# Mutations in a nanobody directed at a Chitinophaga DUF3592 protein

The nanobody covered a surface of the Chitinophaga DUF3592 domain-containing protein formed mostly by β-strands, where aliphatic and aromatic side chains lay among polar residues and several lysines. All structures and binding effects described here were computed, and none was measured.

Target sequence: MNNQTANILHRINRSLPYLFFGALICMGIGYWIMQYRLKQHYVLTVGTVLEYNINSRGPGGTVKYAYKVKGKLYYSSNPYPEIHRSGKDSIVGKQFPVAYDTADVDNSRILITTKRFKEFSIPFPDSLLWIEDYETDW

Starting nanobody sequence: QVQLQESGGGLVQAGGSLRLSCAVSGITVSSNNMYWYRQAPGKQRELVAIILTDGDGLYADSAKGRFTISRDNTKNTVYLQMDNLKPEDTAVYYCNADLGLTNYWGQGTQVTVSS

Predicted complex (target, then binder):
């Protein structure tokens, strides 16, 4: 007990930083691929905001929503740092477009702010102009 | 003139059930999304459930699997069936209709769940 055990532990310890950074890069690439696919192959449906969970640290919150595809309900959530906390009571219970990936219906984005509509190259509806009162520069 | 009146609240022991009713006049419950909210003492009001015009119910996480929203179109009434009640469900429950330009609320009905 013994040089072999010490050598193994030393090799594990030296690889930890590479494994950590490698995992971060893979998660970032995976997220980017999902976003890219969604923007290439989306269909719009109507979603309803159920909750806006304000971040305890940092701007905005997380929007929880539901939408239907072919009569089946799906539930999802998206981060919204650009919606000021004062907008919570104004967006909960309201309906917005949801873009979903036809190849993976669970991959979806609810479109609430001018920023998110612009990301999908969809004109911001006049009926949603009141959102600008709560939208920040994030 | 839109009016919403809740009823069916009361005191119940944990694990019990209650059915809330919201009698609606001035609008048709089948033509509008109808909402149940609740507010516990010292907390912000939160959404509990929505019944959509097509009859589907949507639920906040706290209500999923325990609460069921429904309606009776002939009585123009919305219901919230609450099962397996917990002390944390103690709140005033409000019925709500959101018509875009105007928002209508009932007076609320108290639900108290004892441990």
């Amino acid at each position: 007990m013994n040089n072999q055990t010490a050598n193994i532990l030393h090799r594990i310890n030296r690889s930890l930083p590479y494994l950590f950074f490698g995992a971060l890069i893979c998660m970032g690439i995976g997220y980017w691929i999902m976003q890219y696919r969604l923007k290439q192959h989306y269909v719009l449906t109507v979603g309803t905001v159920l909750e806006y969970n304000i971040n305890s640290r940092g701007p905005g919150g997380t929007v929880k929503y539901a939408y239907k595809v072919k009569g089946k309900l799906y539930y999802s959530s998206n981060p919204y740092p650009e919606i000021h906390r004062s907008g919570k009571d104004s967006i909960v219970g309201k309906q917005f477009p949801v873009a979903y990936d036809t190849a993976d219906v669970d991959n979806s984005r609810i479109l609430i702010t001018t920023k998110r509509f612009k990301e999908f190259s969809i004109p911001f509806p006049d009926s949603l102009l009141w959102i600008e009162d709560y939208e920040t520069d994030w | 003139q839109v009016q919403l009146q809740e009823s069916g609240g009361g005191l119940v022991q944990a694990g019990g059930s209650l059915r809330l009713s919201c009698a609606v006049s001035g609008i048709t419950v089948s033509s509008n999304n109808m909402y149940w909210y609740r507010q516990a003492p010292g907390k912000q009001r939160e959404l509990v459930a929505i019944i959509l015009t097509d009859g589907d119910g949507l639920y906040a996480d706290s209500a999923k699997g325990r609460f069921t929203i429904s309606r009776d179109n002939t009585k123009n009434t919305v219901y919230l069936q609450m099962d397996n009640l917990k002390p944390e469900d103690t709140a005033v429950y409000y019925c709500n209709a959101d018509l875009g330009l105007t928002n209508y609320w009932g007076q609320g009905t108290q639900v108290t769940v004892s441990s």

Residues were numbered sequentially along each chain, without an antibody numbering scheme. Each mutant was made from, and compared with, the best design so far, called the baseline.

## Y35->I

Y35->I, in CDR1, gave a better predicted binder. The tyrosine had rested against target G93 and hydrogen-bonded to its backbone. Isoleucine gave up that bond and only grazed G93, while binder I50 gained contact with target T48. The smaller side chain may have let neighbouring residues settle closer to the strands. This mutant became the baseline.

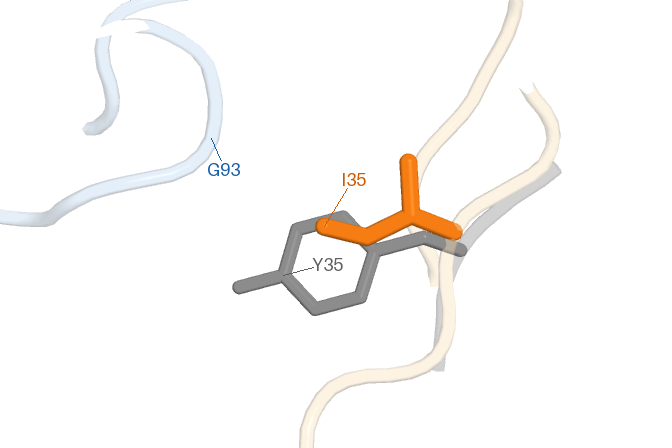
Y35->I beside target G93, with the old side chain in gray, the new one in orange and the target in blue. The close-ups each come from a single predicted structure, whose polar contacts are dashed; a bond that most other predictions lack is treated as absent in the text.

## N33->Q, L58->P and Y59->F

The combination of N33->Q, L58->P and Y59->F was strongly disfavored by the calculation. In the baseline, CDR2 residue L58 lay across target T48, L50, A66 and L73, whereas binder N33 only brushed target Q95, and Y59 lightly touched target L50 and Y75. The mutant could not be placed reliably on the target, so no individual mutation could be blamed.

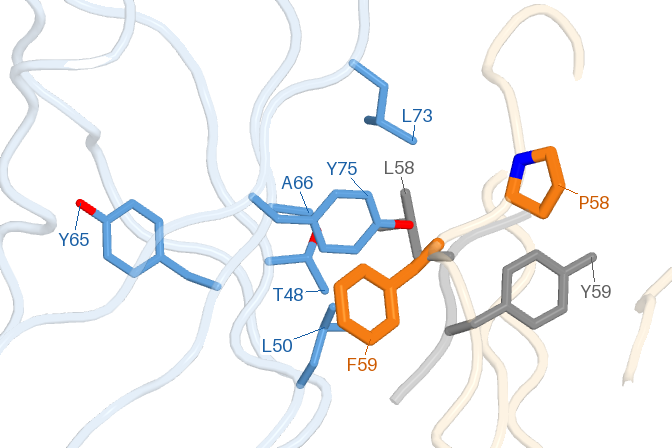
L58->P and Y59->F laid onto the baseline pose, near target T48, L50, A66, L73 and Y75.

## I50->S, D56->Y and L58->M

Together, I50->S, D56->Y and L58->M made a far poorer predicted binder. Binder I50 and L58 had supplied nonpolar contact around target T48, and D56 had formed a salt bridge with target K68. No dependable complex emerged. Losing both hydrophobic bulk and a negative charge from CDR2 was a plausible cause, though these effects were not separated.

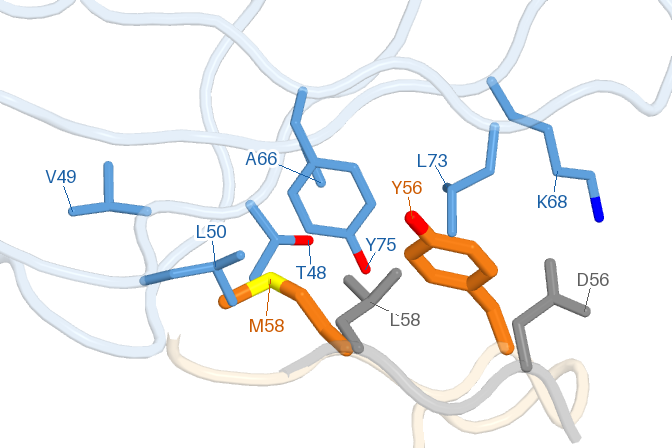
L58->M and D56->Y superimposed on the baseline pose, with target T48, L50, A66, K68 and L73.

## D54->E, D56->Q and Y59->V

D54->E, D56->Q and Y59->V were jointly predicted to be very harmful. Both binder aspartates had paired with target K68, while Y59 sat at the margin of target L50 and Y75. Glutamate keeps the charge but extends it farther out, and glutamine removes it, so the pairing may have suffered. The mutant's position was too uncertain to distinguish this from an effect of losing the aromatic ring.

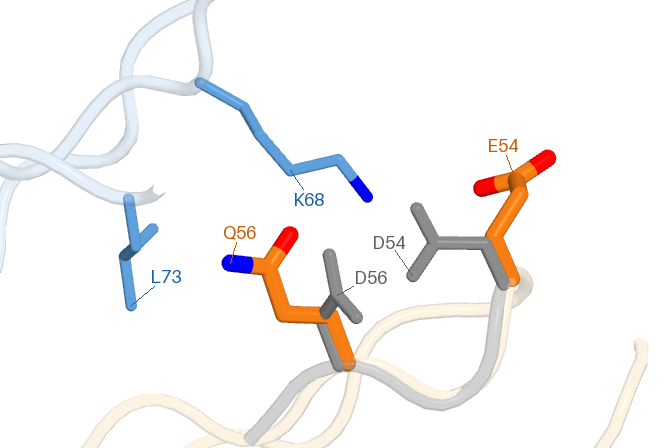
D56->Q and D54->E laid onto the baseline pose, beside target K68 and L73.

## N33->D, L52->P and G57->F

The calculation strongly disfavored the mutant carrying N33->D, L52->P and G57->F. The original residues had made only glancing contacts: N33 with target Q95, L52 with target T48 and Q95, and G57 with target L73 and Y75. No credible binding mode remained. Introducing proline and replacing glycine both restrict the backbone, which might have distorted CDR2.

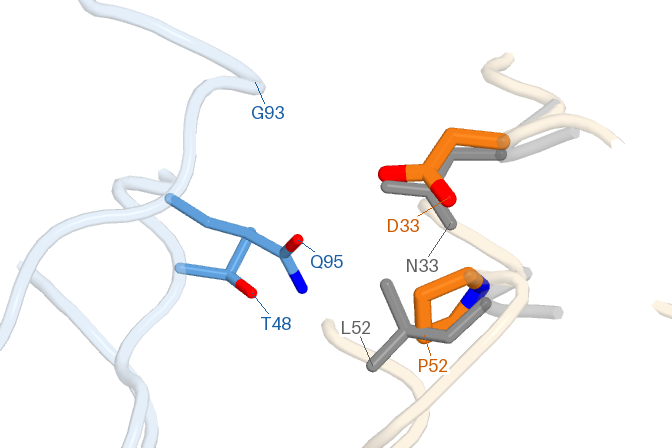
N33->D and L52->P overlaid on the baseline pose, with target T48, G93 and Q95.

## D54->G

On its own, D54->G produced a much poorer predicted binder. It removed a carboxylate that had formed a salt bridge with target K68, and the nanobody no longer docked convincingly. Binder D56 apparently could not compensate, although the flexibility of glycine may have mattered alongside the lost charge.

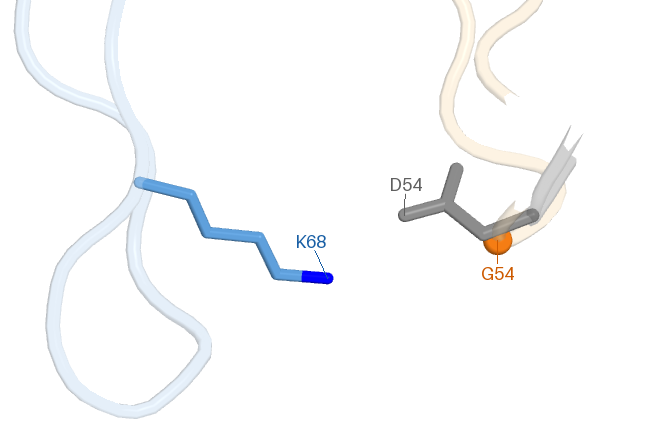
D54->G next to target K68.

## N33->L

N33->L was predicted to be very harmful. The asparagine had made only slight contact with target Q95, yet with leucine there was no trustworthy model of the complex. Leucine is similar in size but its side chain cannot form hydrogen bonds, which suggested that this position needed a polar group.

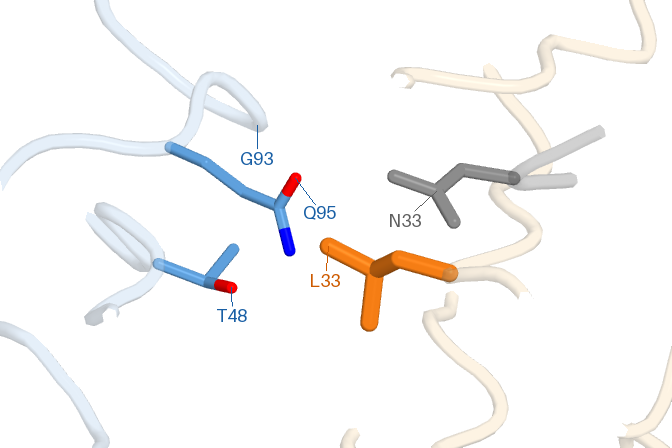
N33->L with target T48, G93 and Q95.

## G57->A, D98->R and N103->E

Combining G57->A, D98->R and N103->E yielded a far poorer predicted binder. In CDR3, D98 had formed a salt bridge with target K94 and N103 had skimmed the same lysine, while G57 in CDR2 bordered target L73 and Y75. Placing a positive charge opposite K94 was a likely liability, but the mutant's orientation was unresolved and the other mutations could have contributed.

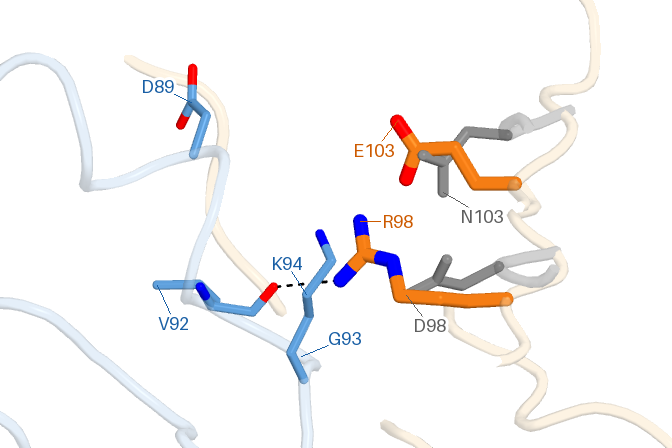
D98->R and N103->E near target D89, V92, G93 and K94.

## L52->W

The single mutation L52->W was heavily disfavored by the calculation. Leucine had only just reached target T48 and Q95, and the tryptophan mutant had no well-defined place on the target. The large indole ring perhaps could not be accommodated with the surrounding binder residues as they stood.

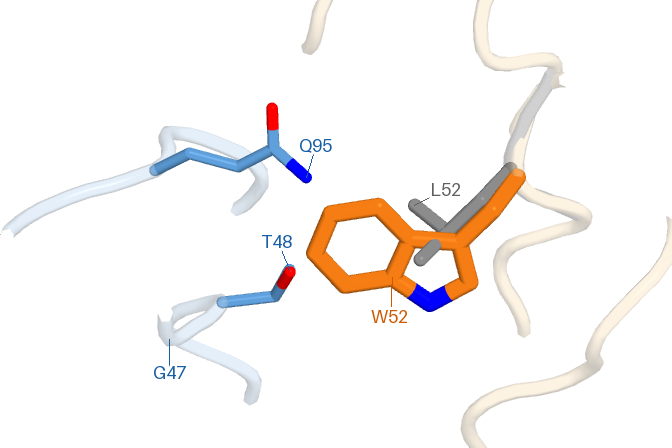
L52->W laid onto the baseline pose, beside target G47, T48 and Q95.

## N33->Q, L52->W and L58->P

Made together, N33->Q, L52->W and L58->P were favored by the calculation. Where asparagine had scarcely reached target Q95, the longer Q33 lay against it and hydrogen-bonded to target T48, Q95 and the G93 backbone. W52 replaced the marginal contacts of leucine with a hydrogen bond to target T48 and packing against A66, Y67, K68 and L73. P58 kept its predecessor's contacts with target L50, A66 and L73, but exchanged T48 for Y75.

Elsewhere, binder I35 settled against target G93, Q44 leaned on target K88, and the backbone of Y59 bonded to target Y75. Binder A60 and D61 lost their contacts with target E51, giving up packing and a backbone hydrogen bond but also ending a close approach of like charges.

L52->W had fared badly alone, as had the other two mutations alongside Y59->F. Their effects therefore seemed to depend on context, with proline possibly freeing room near target T48 for the indole. All three joined Y35->I in the baseline.

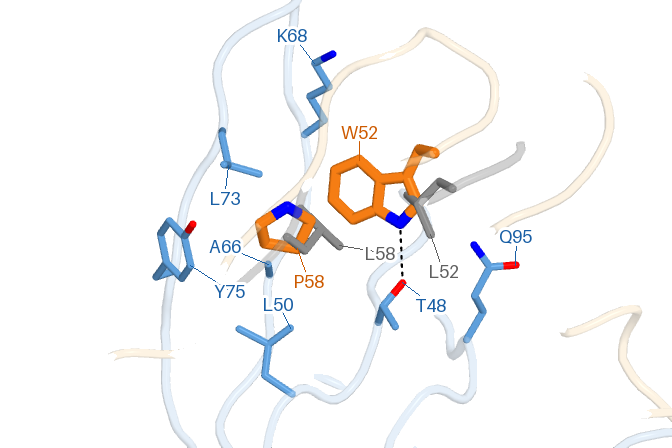
L58->P and L52->W among target T48, L50, A66, K68, L73, Y75 and Q95.

## I35->F, I50->T and G57->R

A much poorer predicted binder resulted from I35->F, I50->T and G57->R. Binder I35 had sat against target G93, I50 against target T48 and L50, and G57 at the edge of target L73. The new contacts could not be assigned with confidence. An aromatic ring at position 35 may have crowded the interface, consistent with the earlier preference for isoleucine over tyrosine, but the more polar threonine and the bulky arginine were also candidates.

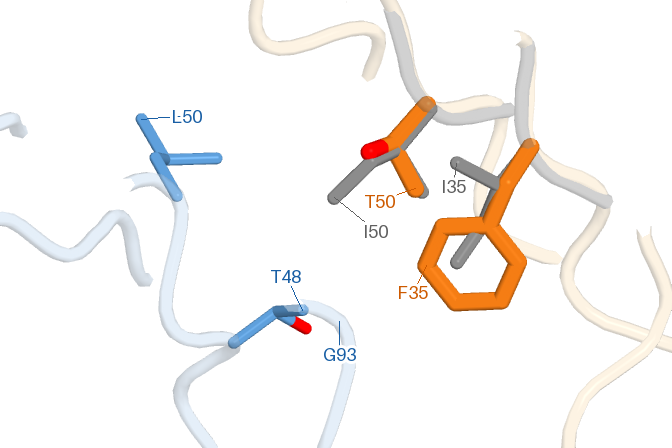
I50->T and I35->F superimposed on the baseline pose, with target T48, L50 and G93.

## Y59->S

Y59->S was predicted to be severely harmful. Serine preserved the hydrogen bond from this residue's backbone to target Y75, so the contacts did not explain the result. The tyrosine ring may instead have supported the nanobody's own structure around CDR2.

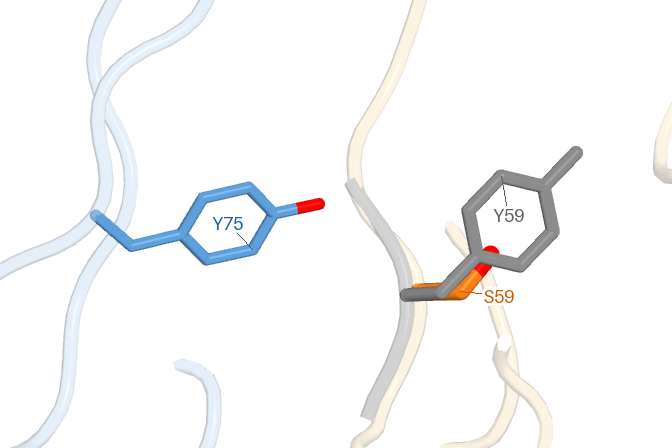
Y59->S beside target Y75.

## D98->R

The calculation strongly disfavored D98->R alone. Arginine lay along target K94 and hydrogen-bonded to the backbone of target S90, but the aspartate's salt bridge to K94 was gone. Binder L101 gained contact with target W130, Q44 lost its packing against target K88, and binder K64 came near the like-charged K64 of the target. The added contacts apparently did not make up for poorer charge complementarity.

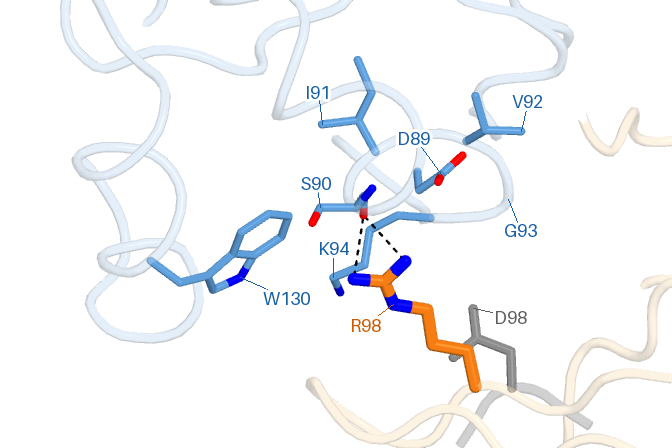
D98->R with target S90, K94, W130 and neighbouring residues.

## L101->G

L101->G, in CDR3, was predicted to be helpful. Neither leucine nor glycine made a persistent contact with the target, and a hydrogen bond from the backbone of binder G100 to target K94 was lost. The contacts thus offered no explanation, although glycine might have eased the loop's conformation. The mutation was carried into the baseline.

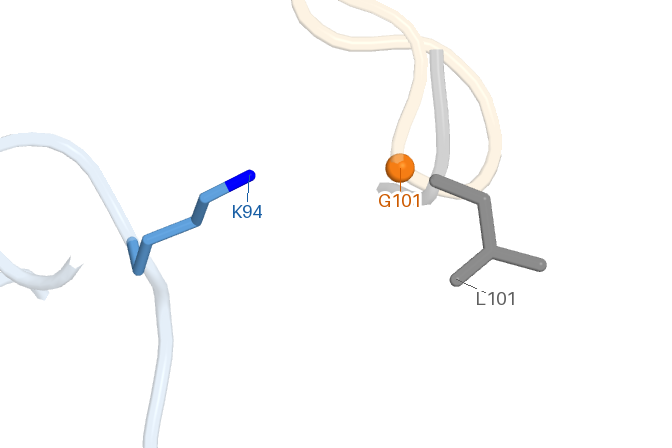
L101->G shown with target K94.

## I50->L, Y59->Q and N103->A

The mutant with I50->L, Y59->Q and N103->A was a poorer predicted binder. Leucine at binder position 50 still met target T48 but no longer target L50. Q59 lost the backbone hydrogen bond to target Y75 and only brushed it and target L50, while A103 gave up a faint contact with target K94. Binder D61 again approached the like-charged target E51. Several small losses may have added up, and the baseline was retained.

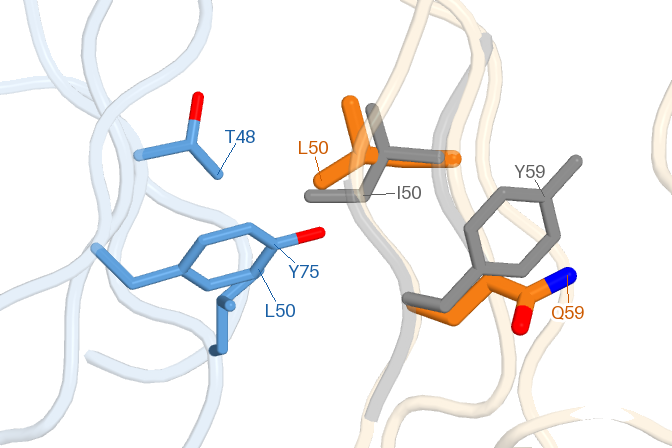
I50->L and Y59->Q near target T48, L50 and Y75.

## The design with N33->Q, Y35->I, L52->W, L58->P and L101->G

The best design overall carried these five mutations and was a far better predicted binder than the starting nanobody, with a confidently modelled interface.

Final nanobody sequence: QVQLQESGGGLVQAGGSLRLSCAVSGITVSSNQMIWYRQAPGKQRELVAIIWTDGDGPYADSAKGRFTISRDNTKNTVYLQMDNLKPEDTAVYYCNADLGGTNYWGQGTQVTVSS

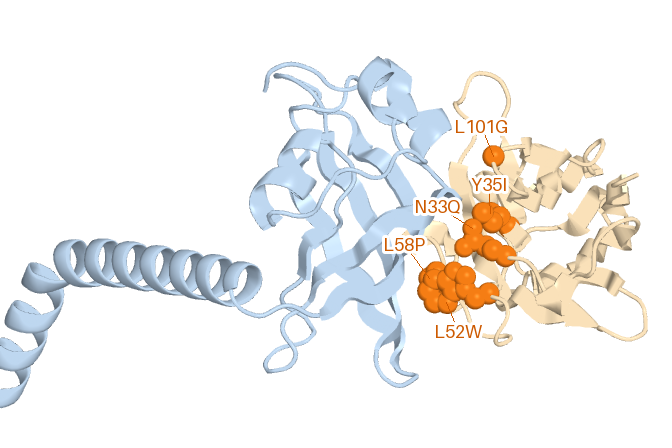
The whole final complex, with the target in pale blue, the binder in pale orange and the side chains that differ from the start as orange spheres.

The predictions favored close nonpolar coverage of the target strands around T48, L50, A66, L73 and Y75. Binder I50, W52 and P58 provided it, with framework L47 against target L50 and V92. Beside them, the preferred design had a long amide, Q33, to bond with target T48, G93 and Q95, and an aliphatic I35 over G93. Q33, W52 and P58 were favored as a set, and none was shown to help alone.

Around this core, the predictions favored acidic side chains facing target lysines: binder D54 and D56 at K68, and D98 at K94. Framework D61 also paired with target K64, while Q44 and Y37 bonded to target K88 and the V92 backbone, respectively, though these positions were never varied. The calculations argued against removing the charge at binder position 54, reversing it at 98, or placing leucine at 33. They also favored keeping Y59, since every mutant that replaced it fared worse, and preferred glycine to leucine at 101, a position with no lasting target contact.